The target is a bacterial four helix bundle protein.

Target sequence: MVTRFEDLVCWQEATSLAVEIYAVSRNGNFRQDFGFRDQLRRSAVSIASNIAEGKERETVPEFIRYLYIAKGSAGELKTQIIIAQQIGYVEQDCAKNLRQRVEKVSAMLGALIKTLKRK

Starting antibody Fv, with heavy (HC) and light (LC) chains each numbered sequentially: VH: QVHLVQSGAEVKEPGSSVTVSCKASGGTFDDYVISWVRQAPGQGLEWMGGIIPEFGLETSAQRFQGRVTFTADESTTTVYMDLSSLRSDDTAVYYCARGEIDDDNIVNPLAVKGFDSWGQGTLVTVSS VL: EIVMTQSPATLSLSSGERATLSCRASRSVGTKLAWYQQKPGQAPRLLIYDASKLATGFSARFAGSGSGTEFTLTISSLQSEDSAIYYCQQLYHSPGLTFGQGTKVEIK

All structures and effects described here were predicted by computation, and none was measured.

## Step 1: HC I101L and D103L

HC Ile101 grazed target Thr115 and Arg118, while HC Asp103 lay against that arginine in a salt bridge. Once both were changed to leucine, the antibody became a much weaker predicted binder. HC Leu101 made no stable contact, and HC Leu103 rested on target Thr115 and Arg118. Nonpolar contact may have been a poor substitute for the charge pair, although either change could have contributed.

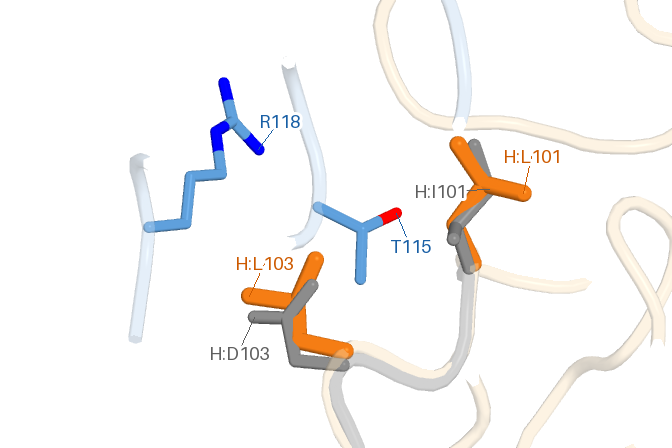
HC D103L and I101L are shown beside target Thr115 and Arg118, with old side chains gray, new ones orange and target residues blue. These views use one predicted model apiece and draw its polar contacts as dashes; only those that persist from model to model count as bonds in the text.

## Step 2: HC L57S and E58R

HC Leu57 lay across target Lys104, Ala107 and Met108, and the backbone of HC Glu58 hydrogen-bonded to that lysine. Relative to the parent, still the starting design, the variant was predicted to bind far worse. It could not be placed reliably on the target, so its contacts were unknown. Serine plausibly removed useful hydrophobic surface, while arginine brought positive charge near a lysine.

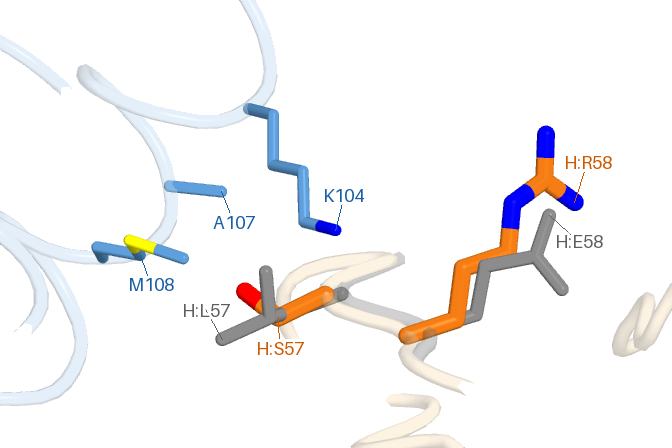
HC L57S and E58R are overlaid on the parent's pose beside target Lys104, Ala107 and Met108.

## Step 3: HC D31N and F55L

HC Asp31 formed salt bridges with target Lys114 and Arg118, and HC Phe55 covered target Gly110, Ala111 and Lys114. The changes left the modelled hold much looser than the parent's.

HC Asn31 made only a hydrogen bond to target Arg118, and HC Leu55 reached only target Ala111. HC Glu54 no longer lay against target Lys114, and HC Leu57 and Glu58 lost contacts with target Lys104, which bonded to HC Thr59 instead. Glycine and alanine leave a shallow patch on a helix that suits a flat ring, so losing the ring and losing the charge may both have mattered.

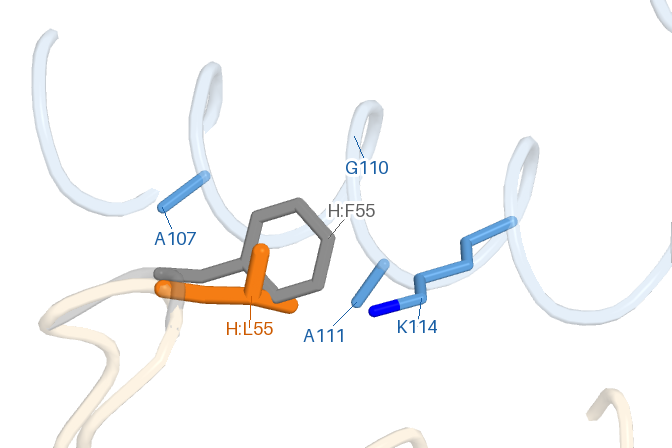
HC F55L is shown with target Ala107, Gly110, Ala111 and Lys114.

## Step 4: HC F55Q and D103L

This step replaced the HC Phe55 ring over target Gly110, Ala111 and Lys114, and the HC Asp103 charge facing target Arg118. It yielded a binder expected to grip less firmly than the parent. HC Gln55 touched only target Ala111, while HC Leu103 met target Thr115 and Arg118 without a salt bridge. HC Glu54 lost its packing and HC Glu58 its backbone bond. A flexible, polar amide probably covered the helix poorly, though its effect was not isolated.

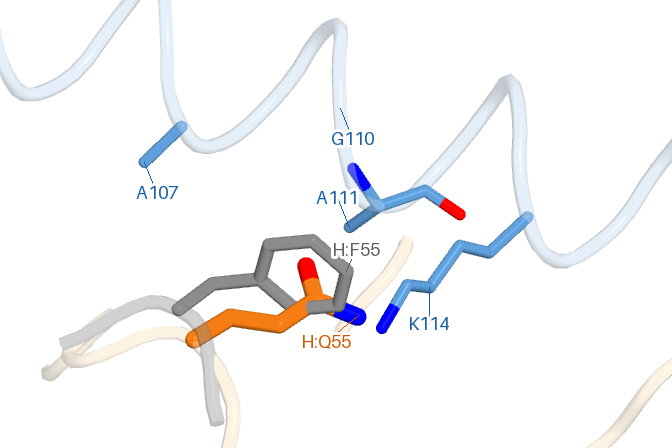
HC F55Q is shown with target Ala107, Gly110, Ala111 and Lys114.

## Step 5: HC I101T and D102L

HC Ile101 brushed target Thr115 and Arg118, and HC Asp102 just reached the threonine. The variant was predicted to lose affinity. HC Thr101 hydrogen-bonded to target Arg118 and HC Leu102 stayed marginal, but the HC Asp103 salt bridge and HC Glu58 backbone bond disappeared. The new hydrogen bond apparently did not repay those losses.

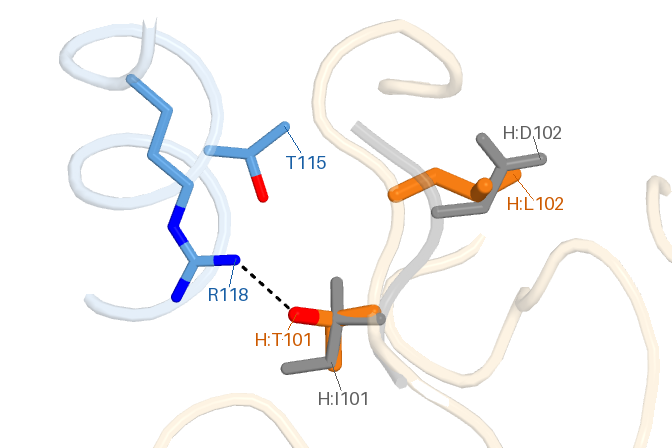
HC I101T and D102L are shown near target Thr115 and Arg118.

## Step 6: HC D102N and V107L

HC Asp102 skimmed target Thr115. HC Val107 rested against target Asp7 and shared a backbone-to-backbone hydrogen bond with target Val9. With these changes introduced, predicted binding became much weaker. No dependable pose emerged, so contacts could not show whether the lost charge or the longer side chain was responsible.

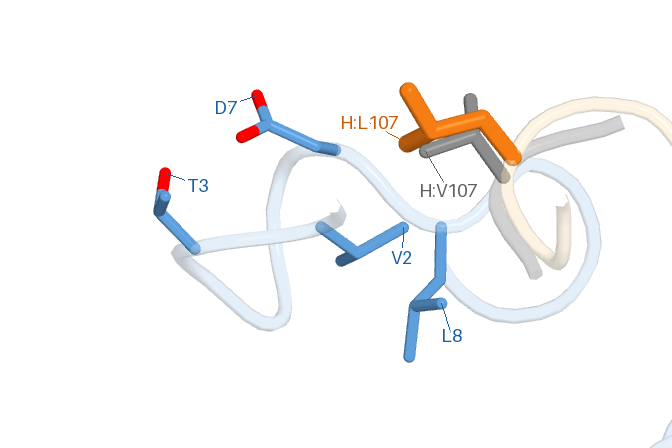
HC V107L is shown with target Val2, Thr3, Asp7 and Leu8.

## Step 7: HC L57M and V107L

HC Leu57 spanned target Lys104, Ala107 and Met108, while HC Val107 engaged target Asp7 and Val9. Compared with the parent, this pair was expected to bind far worse. HC Met57 missed target Met108. HC Leu107 kept valine's contacts and added target Thr3, which HC Ile106 lost. LC Tyr92 left target Met1, and the HC Glu58 backbone bond broke. Leucine had now appeared in two large losses, suggesting, without proof, that it disturbed its neighbours at HC position 107.

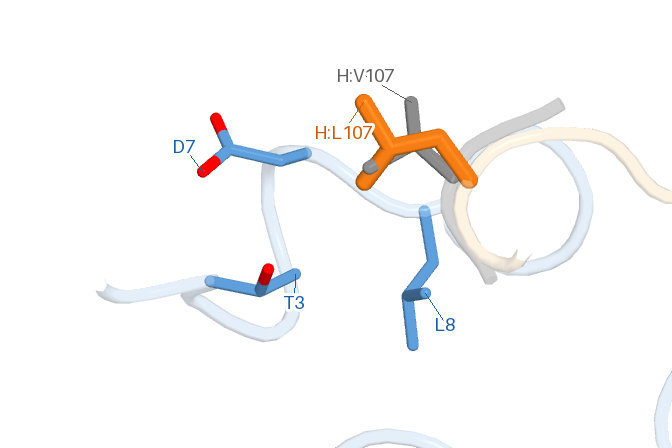
HC V107L is shown with target Thr3, Asp7 and Leu8.

## Step 8: HC E54Y and I106F

HC Glu54 lay along target Lys114 in a salt bridge, and HC Ile106 nestled among target Thr3, Leu8 and Leu112. The aromatic replacements left the computed hold far looser than the parent's. The variant's placement was too uncertain to assign contacts. Tyrosine cannot form the salt bridge, and phenylalanine may have been too bulky for the isoleucine's site.

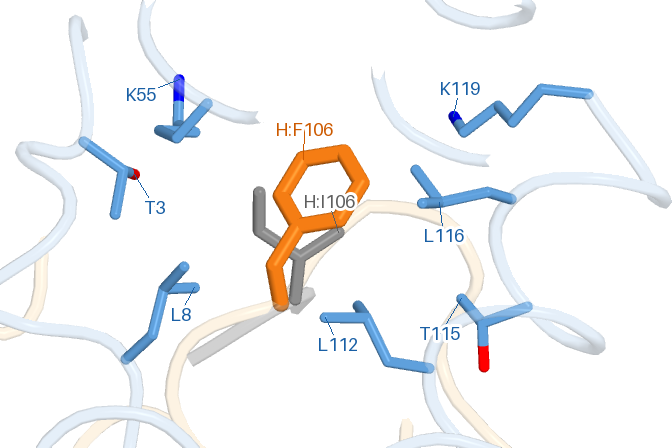
HC I106F is shown among target residues including Thr3, Leu8, Leu112 and Leu116.

## Step 9: HC I101P and V107T

HC Ile101 made only glancing contact with target Thr115 and Arg118, while HC Val107 met target Asp7 and Val9. These changes yielded a binder predicted to grip more firmly, and it became the parent.

HC Pro101 grazed target Arg118, and HC Thr107 preserved valine's packing and backbone bond. The HC Glu58 bond to target Lys104 vanished, so it was evidently dispensable. No new contact explained the gain. Proline may have stiffened the loop, and threonine offered valine's branched shape with a polarity that may better suit target Asp7.

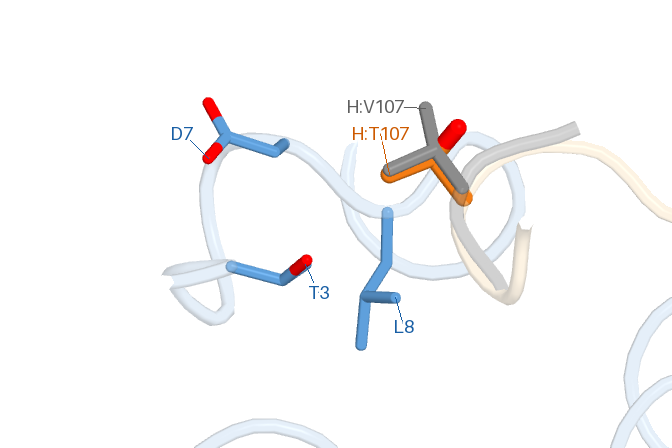
HC V107T is shown with target Thr3, Asp7 and Leu8.

## Step 10: HC I52L and LC L91V

HC Ile52 lightly touched target Ala111, and LC Leu91 had no persistent target contact. The variant was predicted to gain affinity, and both changes were carried forward. The new residues made no more contact than the old, but HC Asn105 settled against target Met1, while HC Leu57 released target Lys104. The benefit was probably indirect, through small shifts in the loops.

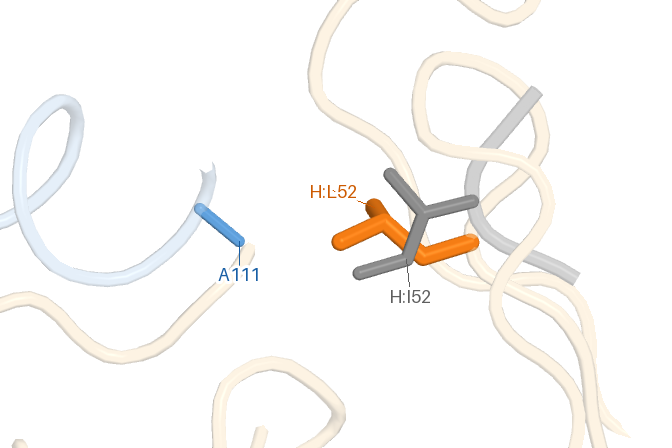
HC I52L is shown beside target Ala111.

## Step 11: HC L52V and T107R

HC Leu52 brushed target Ala111, and HC Thr107 engaged target Asp7 and Val9. Once valine and arginine were introduced, the antibody became a weaker predicted binder. HC Arg107 kept threonine's contacts and added a salt bridge to target Asp7, whereas HC Val52 lost steady contact. HC Leu57 and Glu58 regained target Lys104 and HC Pro101 pressed against target Arg118, but HC Asn105 left target Met1. The shorter valine may have undone the preceding step's adjustment, outweighing the added contacts.

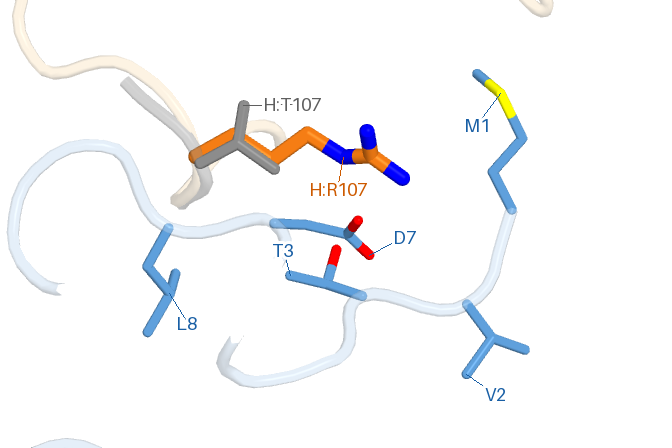
HC T107R is shown with target Met1, Val2, Thr3, Asp7 and Leu8.

## Step 12: HC L52V and F55N

HC Leu52 bordered target Ala111, which HC Phe55 covered along with target Gly110 and Lys114. Relative to the parent, the variant was computed to bind worse. HC Val52 had no lasting contact, and HC Asn55 scarcely reached the alanine. Target Lys114 lost its salt bridge to HC Asp31 and its packing with HC Glu54. New hydrogen bonds, from LC Tyr92 to target Asp7 and from LC Ser94 to target Asp7 and Gln12, seemingly could not compensate for uncovering the helix.

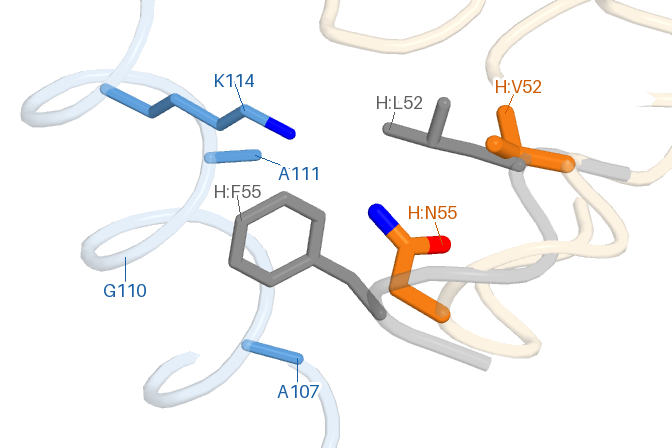
HC F55N and L52V are shown with target Ala107, Gly110, Ala111 and Lys114.

## Step 13: HC T107R and LC Y92L

HC Thr107 contacted target Asp7 and Val9, and LC Tyr92 leaned on target Met1. The changes left the predicted hold about as it was, and the parent was retained. HC Arg107 again added a salt bridge to target Asp7, LC Leu92 maintained the methionine contact, and HC Asp103 gained packing against target Thr115. This pointed toward HC L52V as the liability in step 11, although the arginine brought no evident benefit in either pairing.

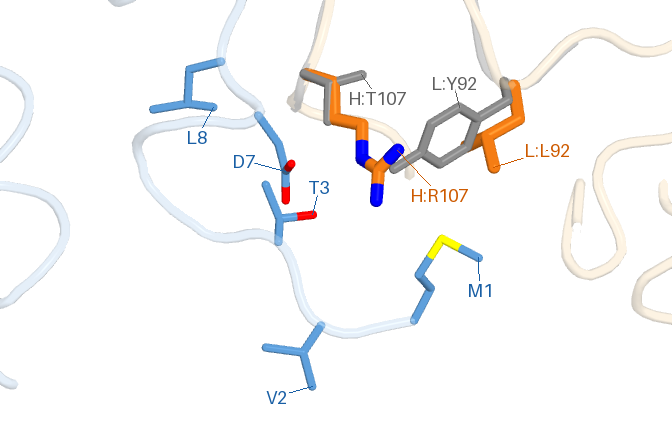
HC T107R and LC Y92L are shown with target Met1, Val2, Thr3, Asp7 and Leu8.

## Step 14: HC D31N and N108G

HC Asp31 paired with target Lys114 and Arg118, and HC Asn108 rested on target Val9. Replacing them yielded a binder expected to grip much less firmly than the parent. HC Asn31 touched target Lys114 and hydrogen-bonded to target Thr115, but formed no salt bridge, and HC Gly108 hardly reached target Val9. HC Asp103, Asn105 and Thr107 lost their packing against target Arg118, Met1 and Asp7, respectively. As in step 3, the missing charge was a likely cause, and glycine may also have loosened the loop.

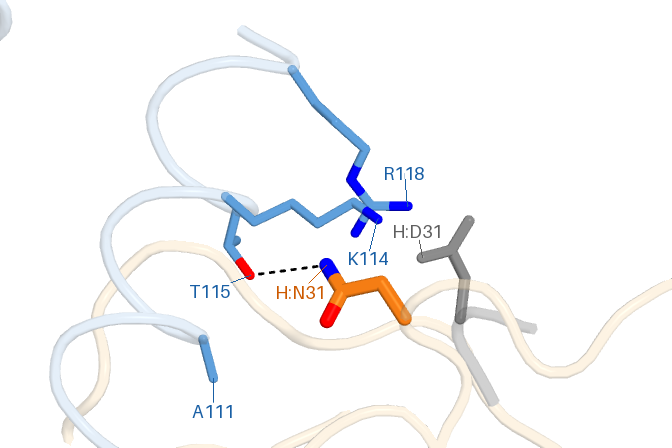
HC D31N is shown with target Ala111, Lys114, Thr115 and Arg118.

## Step 15: HC I106L and LC Y92L

HC Ile106 sat among target Thr3, Leu8 and Leu112, with LC Tyr92 against target Met1. The variant was predicted to keep roughly the parent's affinity and was not carried forward. HC Leu106 lay against target Leu112 and Leu116, LC Leu92 still met the methionine, and HC Asp103 picked up target Thr115. One set of hydrophobic contacts seemed to have been exchanged for a comparable one.

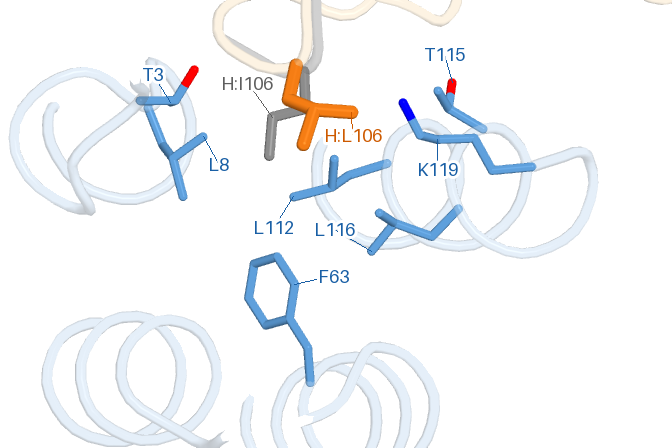
HC I106L is shown among target residues including Thr3, Leu8, Leu112 and Leu116.

## Step 16: HC A111L and LC H93F

Neither HC Ala111 nor LC His93 touched the target consistently. Once both changes were introduced, the antibody became a tighter predicted binder and the new parent. The replacements also lacked steady contact, but HC Asp103 traded its packing on target Arg118 for a hydrogen bond from its backbone to target Lys119. The contacts did not clearly explain the gain; the more hydrophobic residues perhaps supported the loops from within.

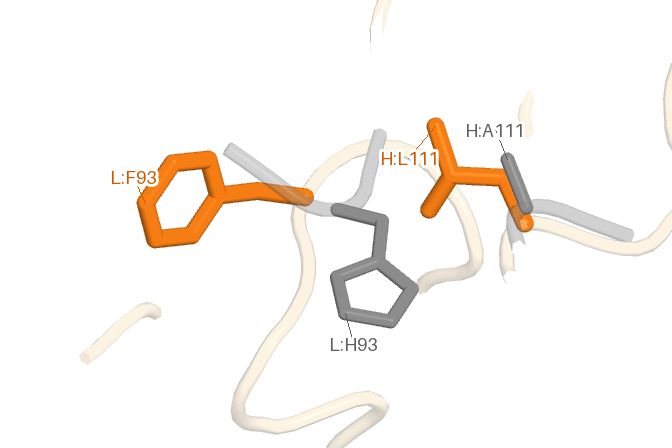
HC A111L and LC H93F are shown with no target residue close enough to draw.

## Step 17: HC D102T and T107K

HC Asp102 grazed target Thr115, while HC Thr107 engaged target Asp7 and Val9. Against the parent, this variant was predicted to bind far worse. HC Thr102 had no stable contact, and HC Lys107 kept threonine's contacts and reached target Thr3 without forming a salt bridge. HC Asn105 and LC Tyr92 both lost target Met1. Lysine may have disturbed this region as leucine seemed to in step 7, but every variant lacking HC Asp102 also fared worse, so the cause remained ambiguous.

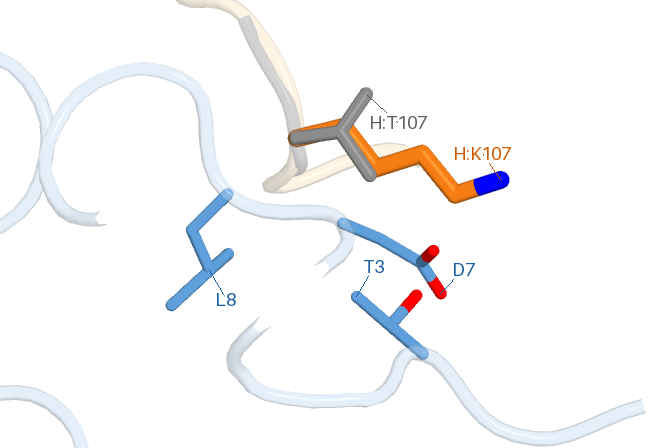
HC T107K is shown with target Thr3, Asp7 and Leu8.

## The final design

The best design came from step 16 and was predicted to bind far better than the start, with a confidently modelled interface. It carried HC I52L, I101P, V107T and A111L, together with LC L91V and H93F.

Final sequence: VH: QVHLVQSGAEVKEPGSSVTVSCKASGGTFDDYVISWVRQAPGQGLEWMGGILPEFGLETSAQRFQGRVTFTADESTTTVYMDLSSLRSDDTAVYYCARGEPDDDNITNPLLVKGFDSWGQGTLVTVSS VL: EIVMTQSPATLSLSSGERATLSCRASRSVGTKLAWYQQKPGQAPRLLIYDASKLATGFSARFAGSGSGTEFTLTISSLQSEDSAIYYCQQVYFSPGLTFGQGTKVEIK

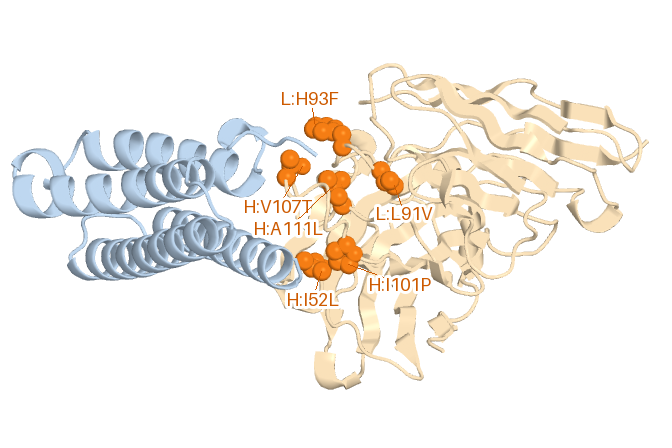
The final complex is shown with the target pale blue, the binder pale orange and side chains that differ from the start as orange spheres.

## What the predictions favored

Because all changes came in pairs, preferences at single positions remained inferences. Along the target's last helix, the predictions favored acidic side chains at HC 31 and 54 facing target Lys114, with HC 31 also reaching target Arg118. They favored an aromatic ring at HC 55 over target Gly110 and Ala111, and leucine at HC 57 against target Ala107 and Met108.

Near the target's N-terminus, they favored an aliphatic residue at HC 106 against target Leu112, and a compact, branched threonine at HC 107 with its backbone bonded to target Val9. HC Asn108 rested on that valine, while HC Asn105 and either tyrosine or leucine at LC 92 covered target Met1.

Changes to avoid included removing the acids at HC 31, 54, 102 or 103, shrinking HC 52, 55 or 108, and placing phenylalanine at HC 106 or leucine or lysine at HC 107. The predicted gains came from preserving the central contacts while adjusting mostly peripheral residues, which probably shaped the loops that presented them.